Student: The target is a tetratricopeptide repeat protein from Helicobacter, possibly just one domain of it.

Target sequence: MLVVLKKRVWQVVLLLAMALGVCYANSQAEEYYKMAKSYDENKDYSKALQYYQKAAEMGSANAYTDLGLMYAKGEGVAKDYSKALQYYQKAAEMGSADAYNKLGLMYDMGEGVEQDYS

Starting nanobody, numbered sequentially along the chain: QVKLEESGGGLVQAGGSLRLSCAASERLSDSYRMAWFRQAPGAEREFVAVITLSDGKTYYADSVKGRFTISRDNAKVTVYLQMNNLKREDTAVYFCAVFNLPLIDKSGRLYTYWGQGTQVTVSS

Predicted complex (target, then binder):
């Protein structure tokens, strides 16, 4: 009885700690994403890339989409459609609606030509 | 080869409803996603909604969220788009699509199957 209660309490504590960690990570990801968007709008692509990468590492799907866009346009990085596709696919797996827009445009551009992004 | 056939388009007054269907020629793997895109005259094709075949999770474009609902049958052969409270801005050709989305660090060929589209026209 007492041993079972201790395990249940520790399970609840662990779940609460995980939930708090997720809330903190989401807040940080949003903050980094907003910073990246601001630098992007001011054409400071070096800092935009840096903060998009931080936001993406913290779980921002929108940051993955915008990283993909930077590679598709060659902003702050050399243009690389293969890398753009990989970032868009990651964002789409995370549920980004905007990533599906970007993927649709890339598929439309490649329609009638075989695409291999391996 | 998967073939997709859309149906259910037509003319509807603003505020009205339509239900689109997309039938696949064969049962689809759970690794695929089925989606709706639309293209208005003179515009680029844009995303509307997607459903993940493995677990039924759905995602929507902001412009249709709360008005459109994507769903599928249990055989994973047909996907539906219920469109409510239609607006003139919803006028477009609607395309069904099937996506094979590999994980980021492993890549095969990228495969997308498109239907031929069904016209939705929303009158004032």

Tutor: Every structure and binding effect we discuss is computed, not measured.

Student: Does the first candidate, V50→I in the binder's CDR2, bind more or less avidly than the starting baseline?

Tutor: Less avidly, by prediction. V50 rests against target Y100, while the isoleucine variant has no reliable placement. The extra carbon may crowd a snug fit.

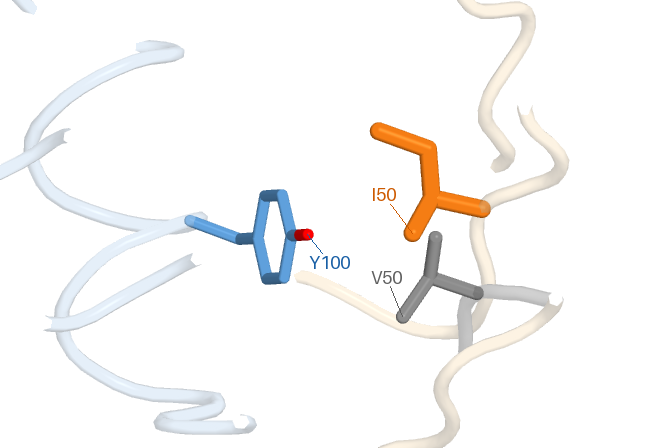
V50→I beside target Y100, with the old side chain gray, the new one orange and target residues blue. Dashes in these pictures mark polar contacts in a single prediction; the text counts only contacts that most of the models share.

Student: Rank Y59→I, also in CDR2, against the baseline.

Tutor: The variant is predicted to be stronger and becomes the baseline. Tyrosine packs against target G95, while isoleucine also reaches A97 and Y100, so a compact hydrophobic group seems to fit better. In CDR3, binder L103 takes over from P102 against target Q89, and I104 meets target L85.

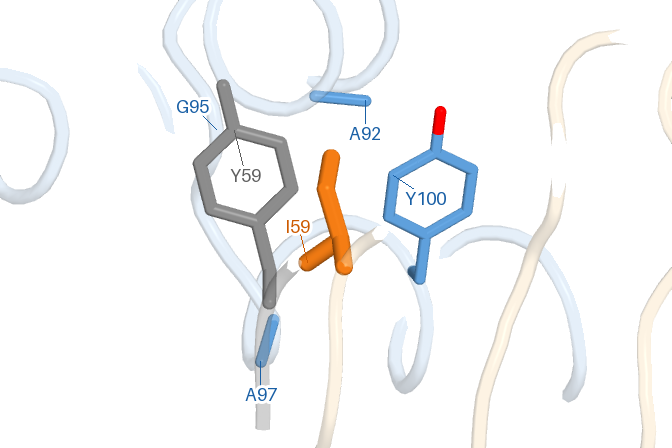
Y59→I with target G95, A97 and Y100.

Student: Is L103→P in CDR3 a downgrade?

Tutor: No, a lateral move in the predictions, so leucine stays. It packs against target Q89 and the target's own L103, and its backbone hydrogen-bonds to Q89. Proline makes no lasting contact, but the binder shifts, perhaps compensating: R33 and F99 pack against target Y100, and L101 against Q89.

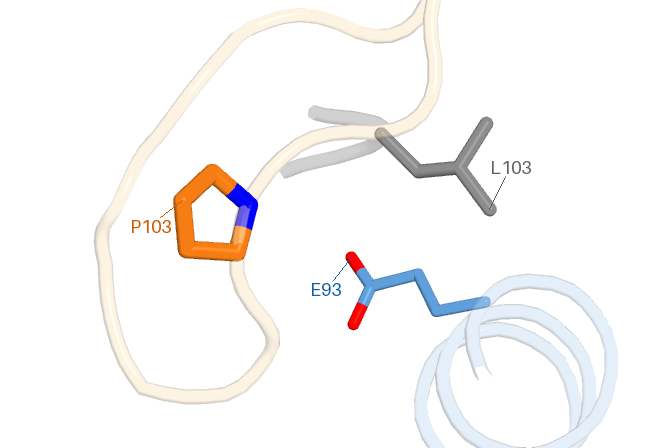
L103→P near target E93, with the old binder overlaid on the new pose.

Student: Does F99→M in CDR3 leave binding better or worse?

Tutor: Far worse, as modelled. F99 lies against target Y107, and with methionine no convincing complex emerges. A flexible chain probably cannot replace the ring's broad, rigid surface.

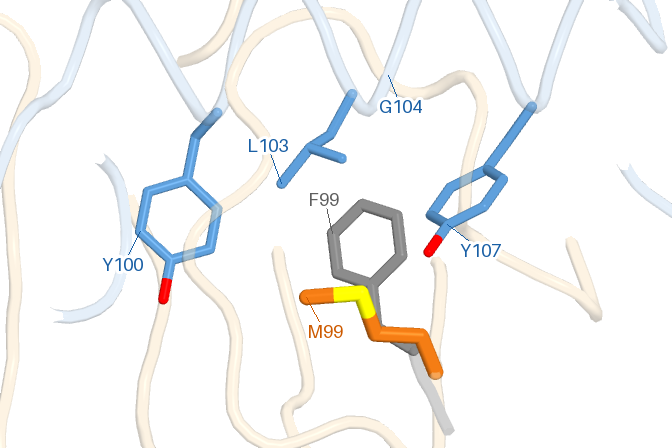
F99→M overlaid on the earlier pose, with target Y100, L103, G104 and Y107.

Student: Does binder L103→V enhance affinity?

Tutor: No, predicted affinity is comparable, and the baseline stands. Valine gives up leucine's contacts and only grazes target E93. The binder again shifts, bringing F99 onto target Y100 and L101 onto Q89, which may offset the loss.

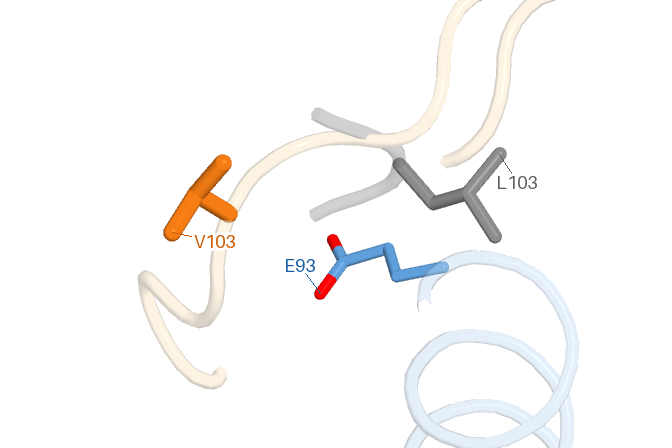
L103→V near target E93, with the old binder overlaid on the new pose.

Student: How would you describe the impact of I104→V in CDR3?

Tutor: Most likely negligible, so it is not kept. Isoleucine touches target L85 and Q86. In a shifted pose, valine retains L85 and makes a backbone hydrogen bond to Q89, so the smaller side chain seems sufficient.

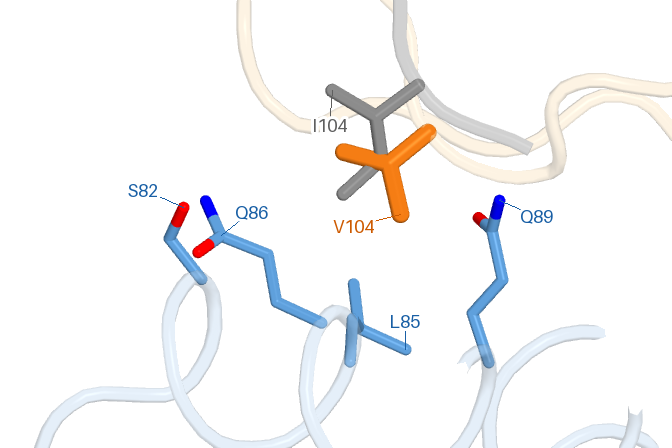
I104→V with target L85, Q86 and Q89.

Student: Does L110→A, further along CDR3, bind more or less avidly?

Tutor: Equally avidly, by prediction, and leucine stays. It covers target L85, Y107 and V113, whereas alanine merely brushes E114. New packing by binder F99 and L101 may make up the difference.

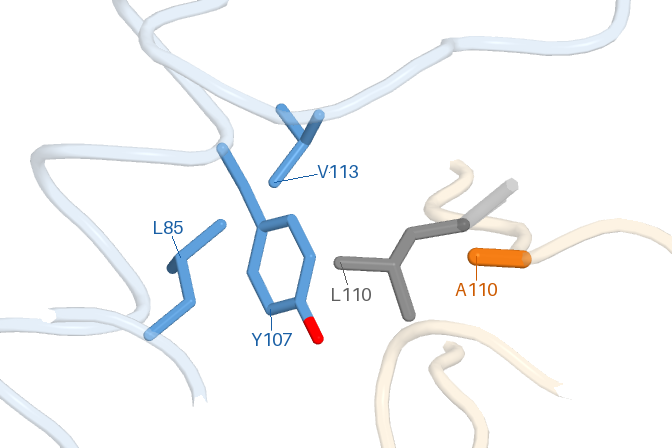
L110→A with target L85, Y107 and V113.

Student: Which binds more strongly, R33→V in CDR1 or the baseline?

Tutor: The baseline, by a wide predicted margin. R33 hydrogen-bonds to target Y100. Valine is short and has no side-chain donor, which may be why the variant finds no dependable binding position.

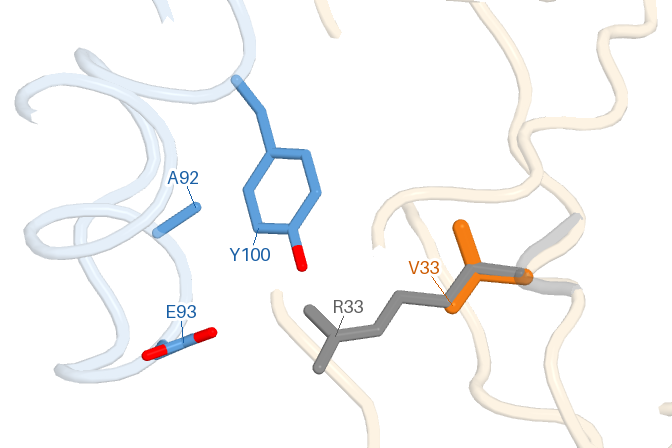
R33→V overlaid on the earlier pose, with target A92, E93 and Y100.

Student: Should I consider I59→W a downgrade?

Tutor: Yes, a large predicted one. Isoleucine fits against target G95, A97 and Y100, but tryptophan leaves the binder's placement uncertain. Since tyrosine is tolerated and isoleucine preferred, the double ring is probably too bulky.

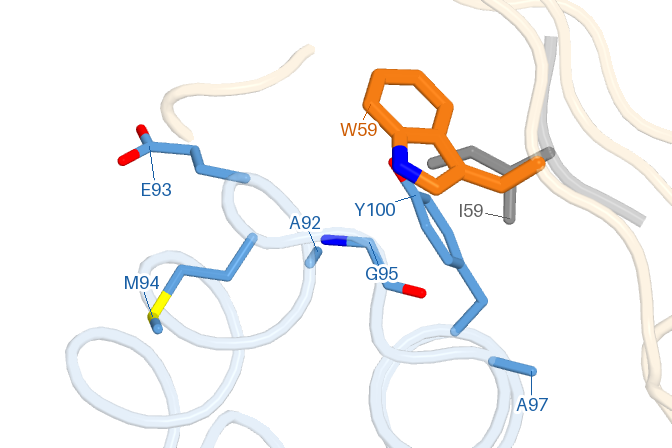
I59→W with target G95, A97 and Y100.

Student: Tell me whether R33→M leaves binding better or worse.

Tutor: Much worse, in the predictions. Methionine has much of arginine's length but cannot reproduce its hydrogen bond to target Y100, and no trustworthy complex results. Reach alone appears insufficient.

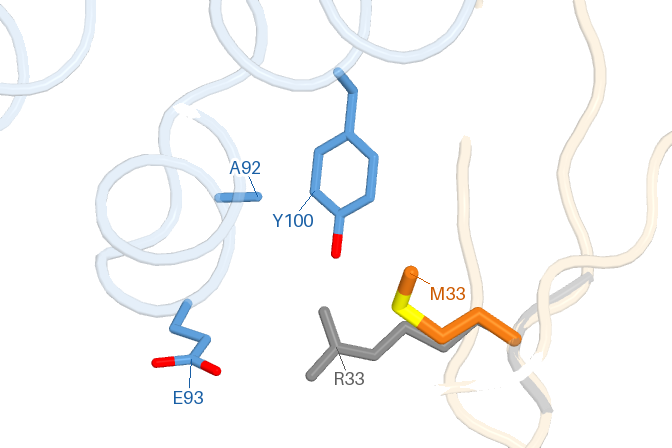
R33→M overlaid on the earlier pose, with target A92, E93 and Y100.

Student: Does Y111→V in CDR3 show enhanced affinity?

Tutor: Yes, predicted affinity rises, and this becomes the baseline. Neither residue holds steadily to the target, so the contacts give no direct explanation. The loop may settle differently: the pose moves, binder F99, L101 and P102 gain target Y100, Q89 and Y117 respectively, and I104 leaves L85.

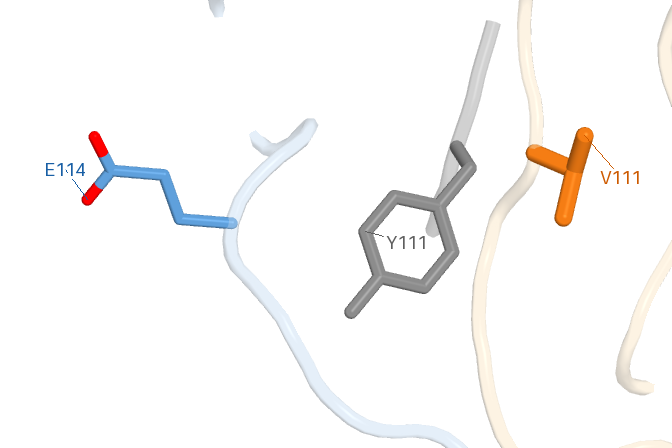
Y111→V near target E114.

Student: What is the impact of L101→F in CDR3?

Tutor: Positive, according to the predictions, and it is carried forward. Leucine touches only target Q89, while phenylalanine spreads across Q89, A92 and E93, plausibly covering more of the helix. As the binder repositions, F99 trades target Y107 for L103 and I104 regains L85, though I59 loses Y100 and P102 loses Y117.

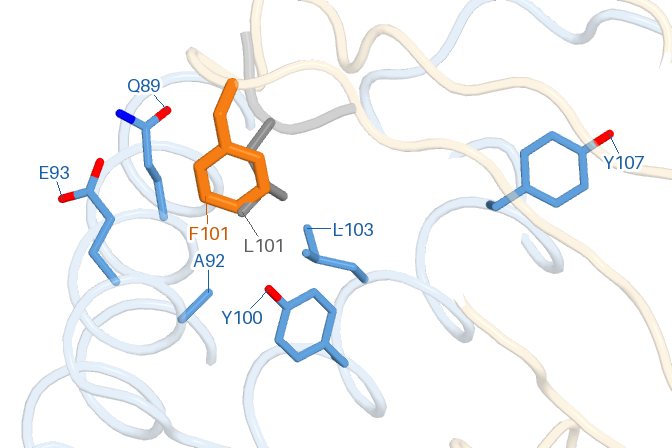
L101→F with target Q89, A92 and E93.

Student: Does R33→K bind more or less avidly than this baseline?

Tutor: Less avidly, as computed. Lysine keeps the positive charge but only skims target Y100, without the hydrogen bond. Alongside valine and methionine, this suggests that arginine's long reach and guanidinium group matter together.

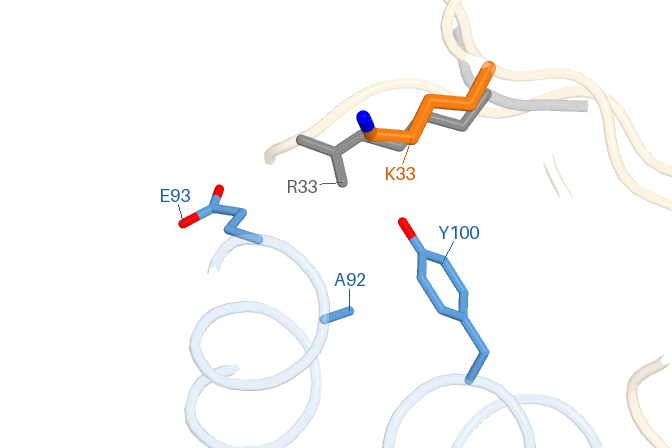
R33→K with target A92, E93 and Y100.

Student: Rank F101→V against the baseline.

Tutor: The baseline is predicted to be far stronger. Phenylalanine lies across target Q89, A92 and E93, whereas valine hardly reaches Q89 and E93. It seems too short to cover this surface.

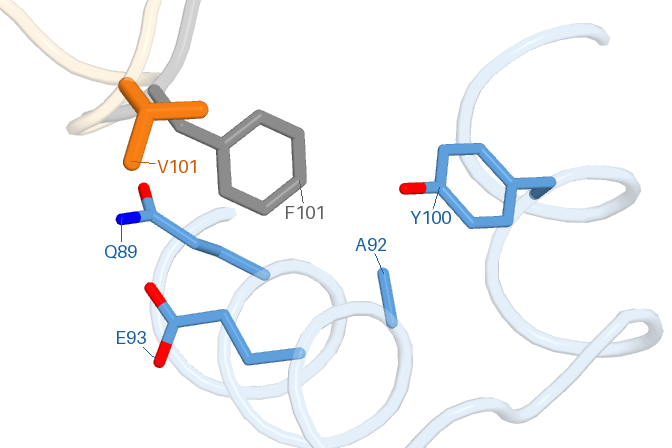
F101→V with target Q89, A92 and E93.

Student: Is F101→Y a downgrade?

Tutor: Yes, a predicted downgrade. Tyrosine packs against target E93 and hydrogen-bonds to it, but loses phenylalanine's packing on Q89 and A92. The hydroxyl may draw the ring away from its better seat, so a new hydrogen bond need not be a gain.

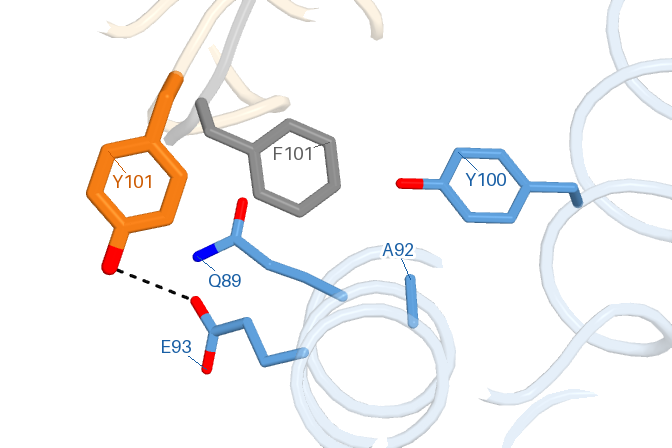
F101→Y with target Q89, A92 and E93.

Student: Does F99→L leave binding better or worse?

Tutor: Worse, as modelled. F99 now spans target Y100 and L103, and leucine keeps only Y100. The pose shifts, and binder L110 loses target L85. As with methionine, hydrophobicity without the ring appears inadequate.

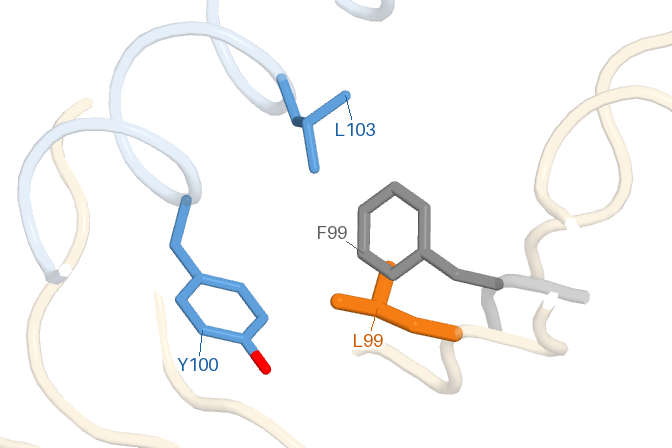
F99→L with target Y100 and L103.

Student: On the present baseline, does binder L103→P enhance affinity?

Tutor: No, predicted affinity is diminished. Proline again forfeits the backbone hydrogen bond to target Q89 and the packing against Q89 and L103. Binder F101 picks up target L103, but F99 loses it and I104 loses L85. This baseline already has packing at binder positions 99 and 101 like that gained with the earlier proline, so there may be less room to compensate.

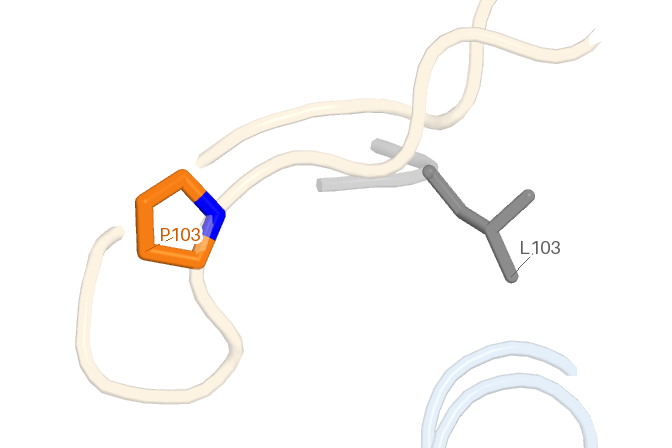
L103→P, with the old binder overlaid on the new pose.

Student: Which design is best overall?

Tutor: The one combining Y59→I, Y111→V and L101→F. It is predicted to bind far better than the start, with a confidently modelled interface.

Final sequence: QVKLEESGGGLVQAGGSLRLSCAASERLSDSYRMAWFRQAPGAEREFVAVITLSDGKTIYADSVKGRFTISRDNAKVTVYLQMNNLKREDTAVYFCAVFNFPLIDKSGRLVTYWGQGTQVTVSS

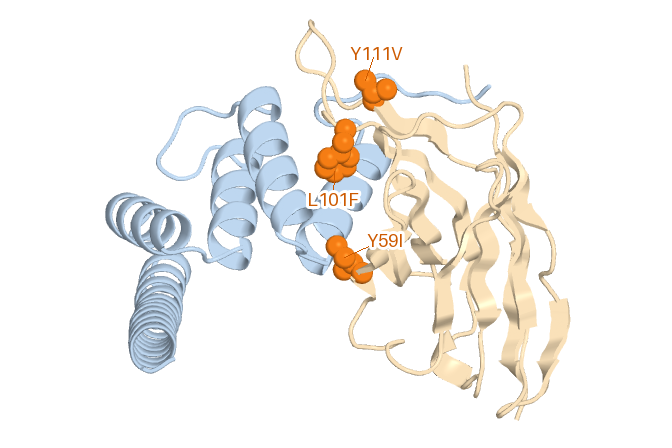
The final complex, with the target pale blue, the binder pale orange and the side chains that differ from the start as orange spheres.

Student: What does this target want from a binder?

Tutor: The predictions favor surrounding target Y100, with a hydrogen bond from binder R33 and packing from F37, F47, V50 and F99. They prefer arginine at 33, valine over isoleucine at 50, and phenylalanine at 99. Compact isoleucine at 59 suits target G95 and A97, and phenylalanine at 101 suits Q89, A92 and E93. Binder L103 is worth keeping once F101 is present, and valine is favored over tyrosine at 111, probably indirectly.

Positions 104 and 110 tolerate smaller side chains, at least on the baseline where they are tested. The framework adds a salt bridge from R45 to target D108 and packing from W114 on G104 and Y107, though no mutation probes these.

The predictions argue against replacing R33, even with lysine, adding bulk at 50, putting tryptophan at 59, removing the ring at 99, or shrinking or hydroxylating the ring at 101.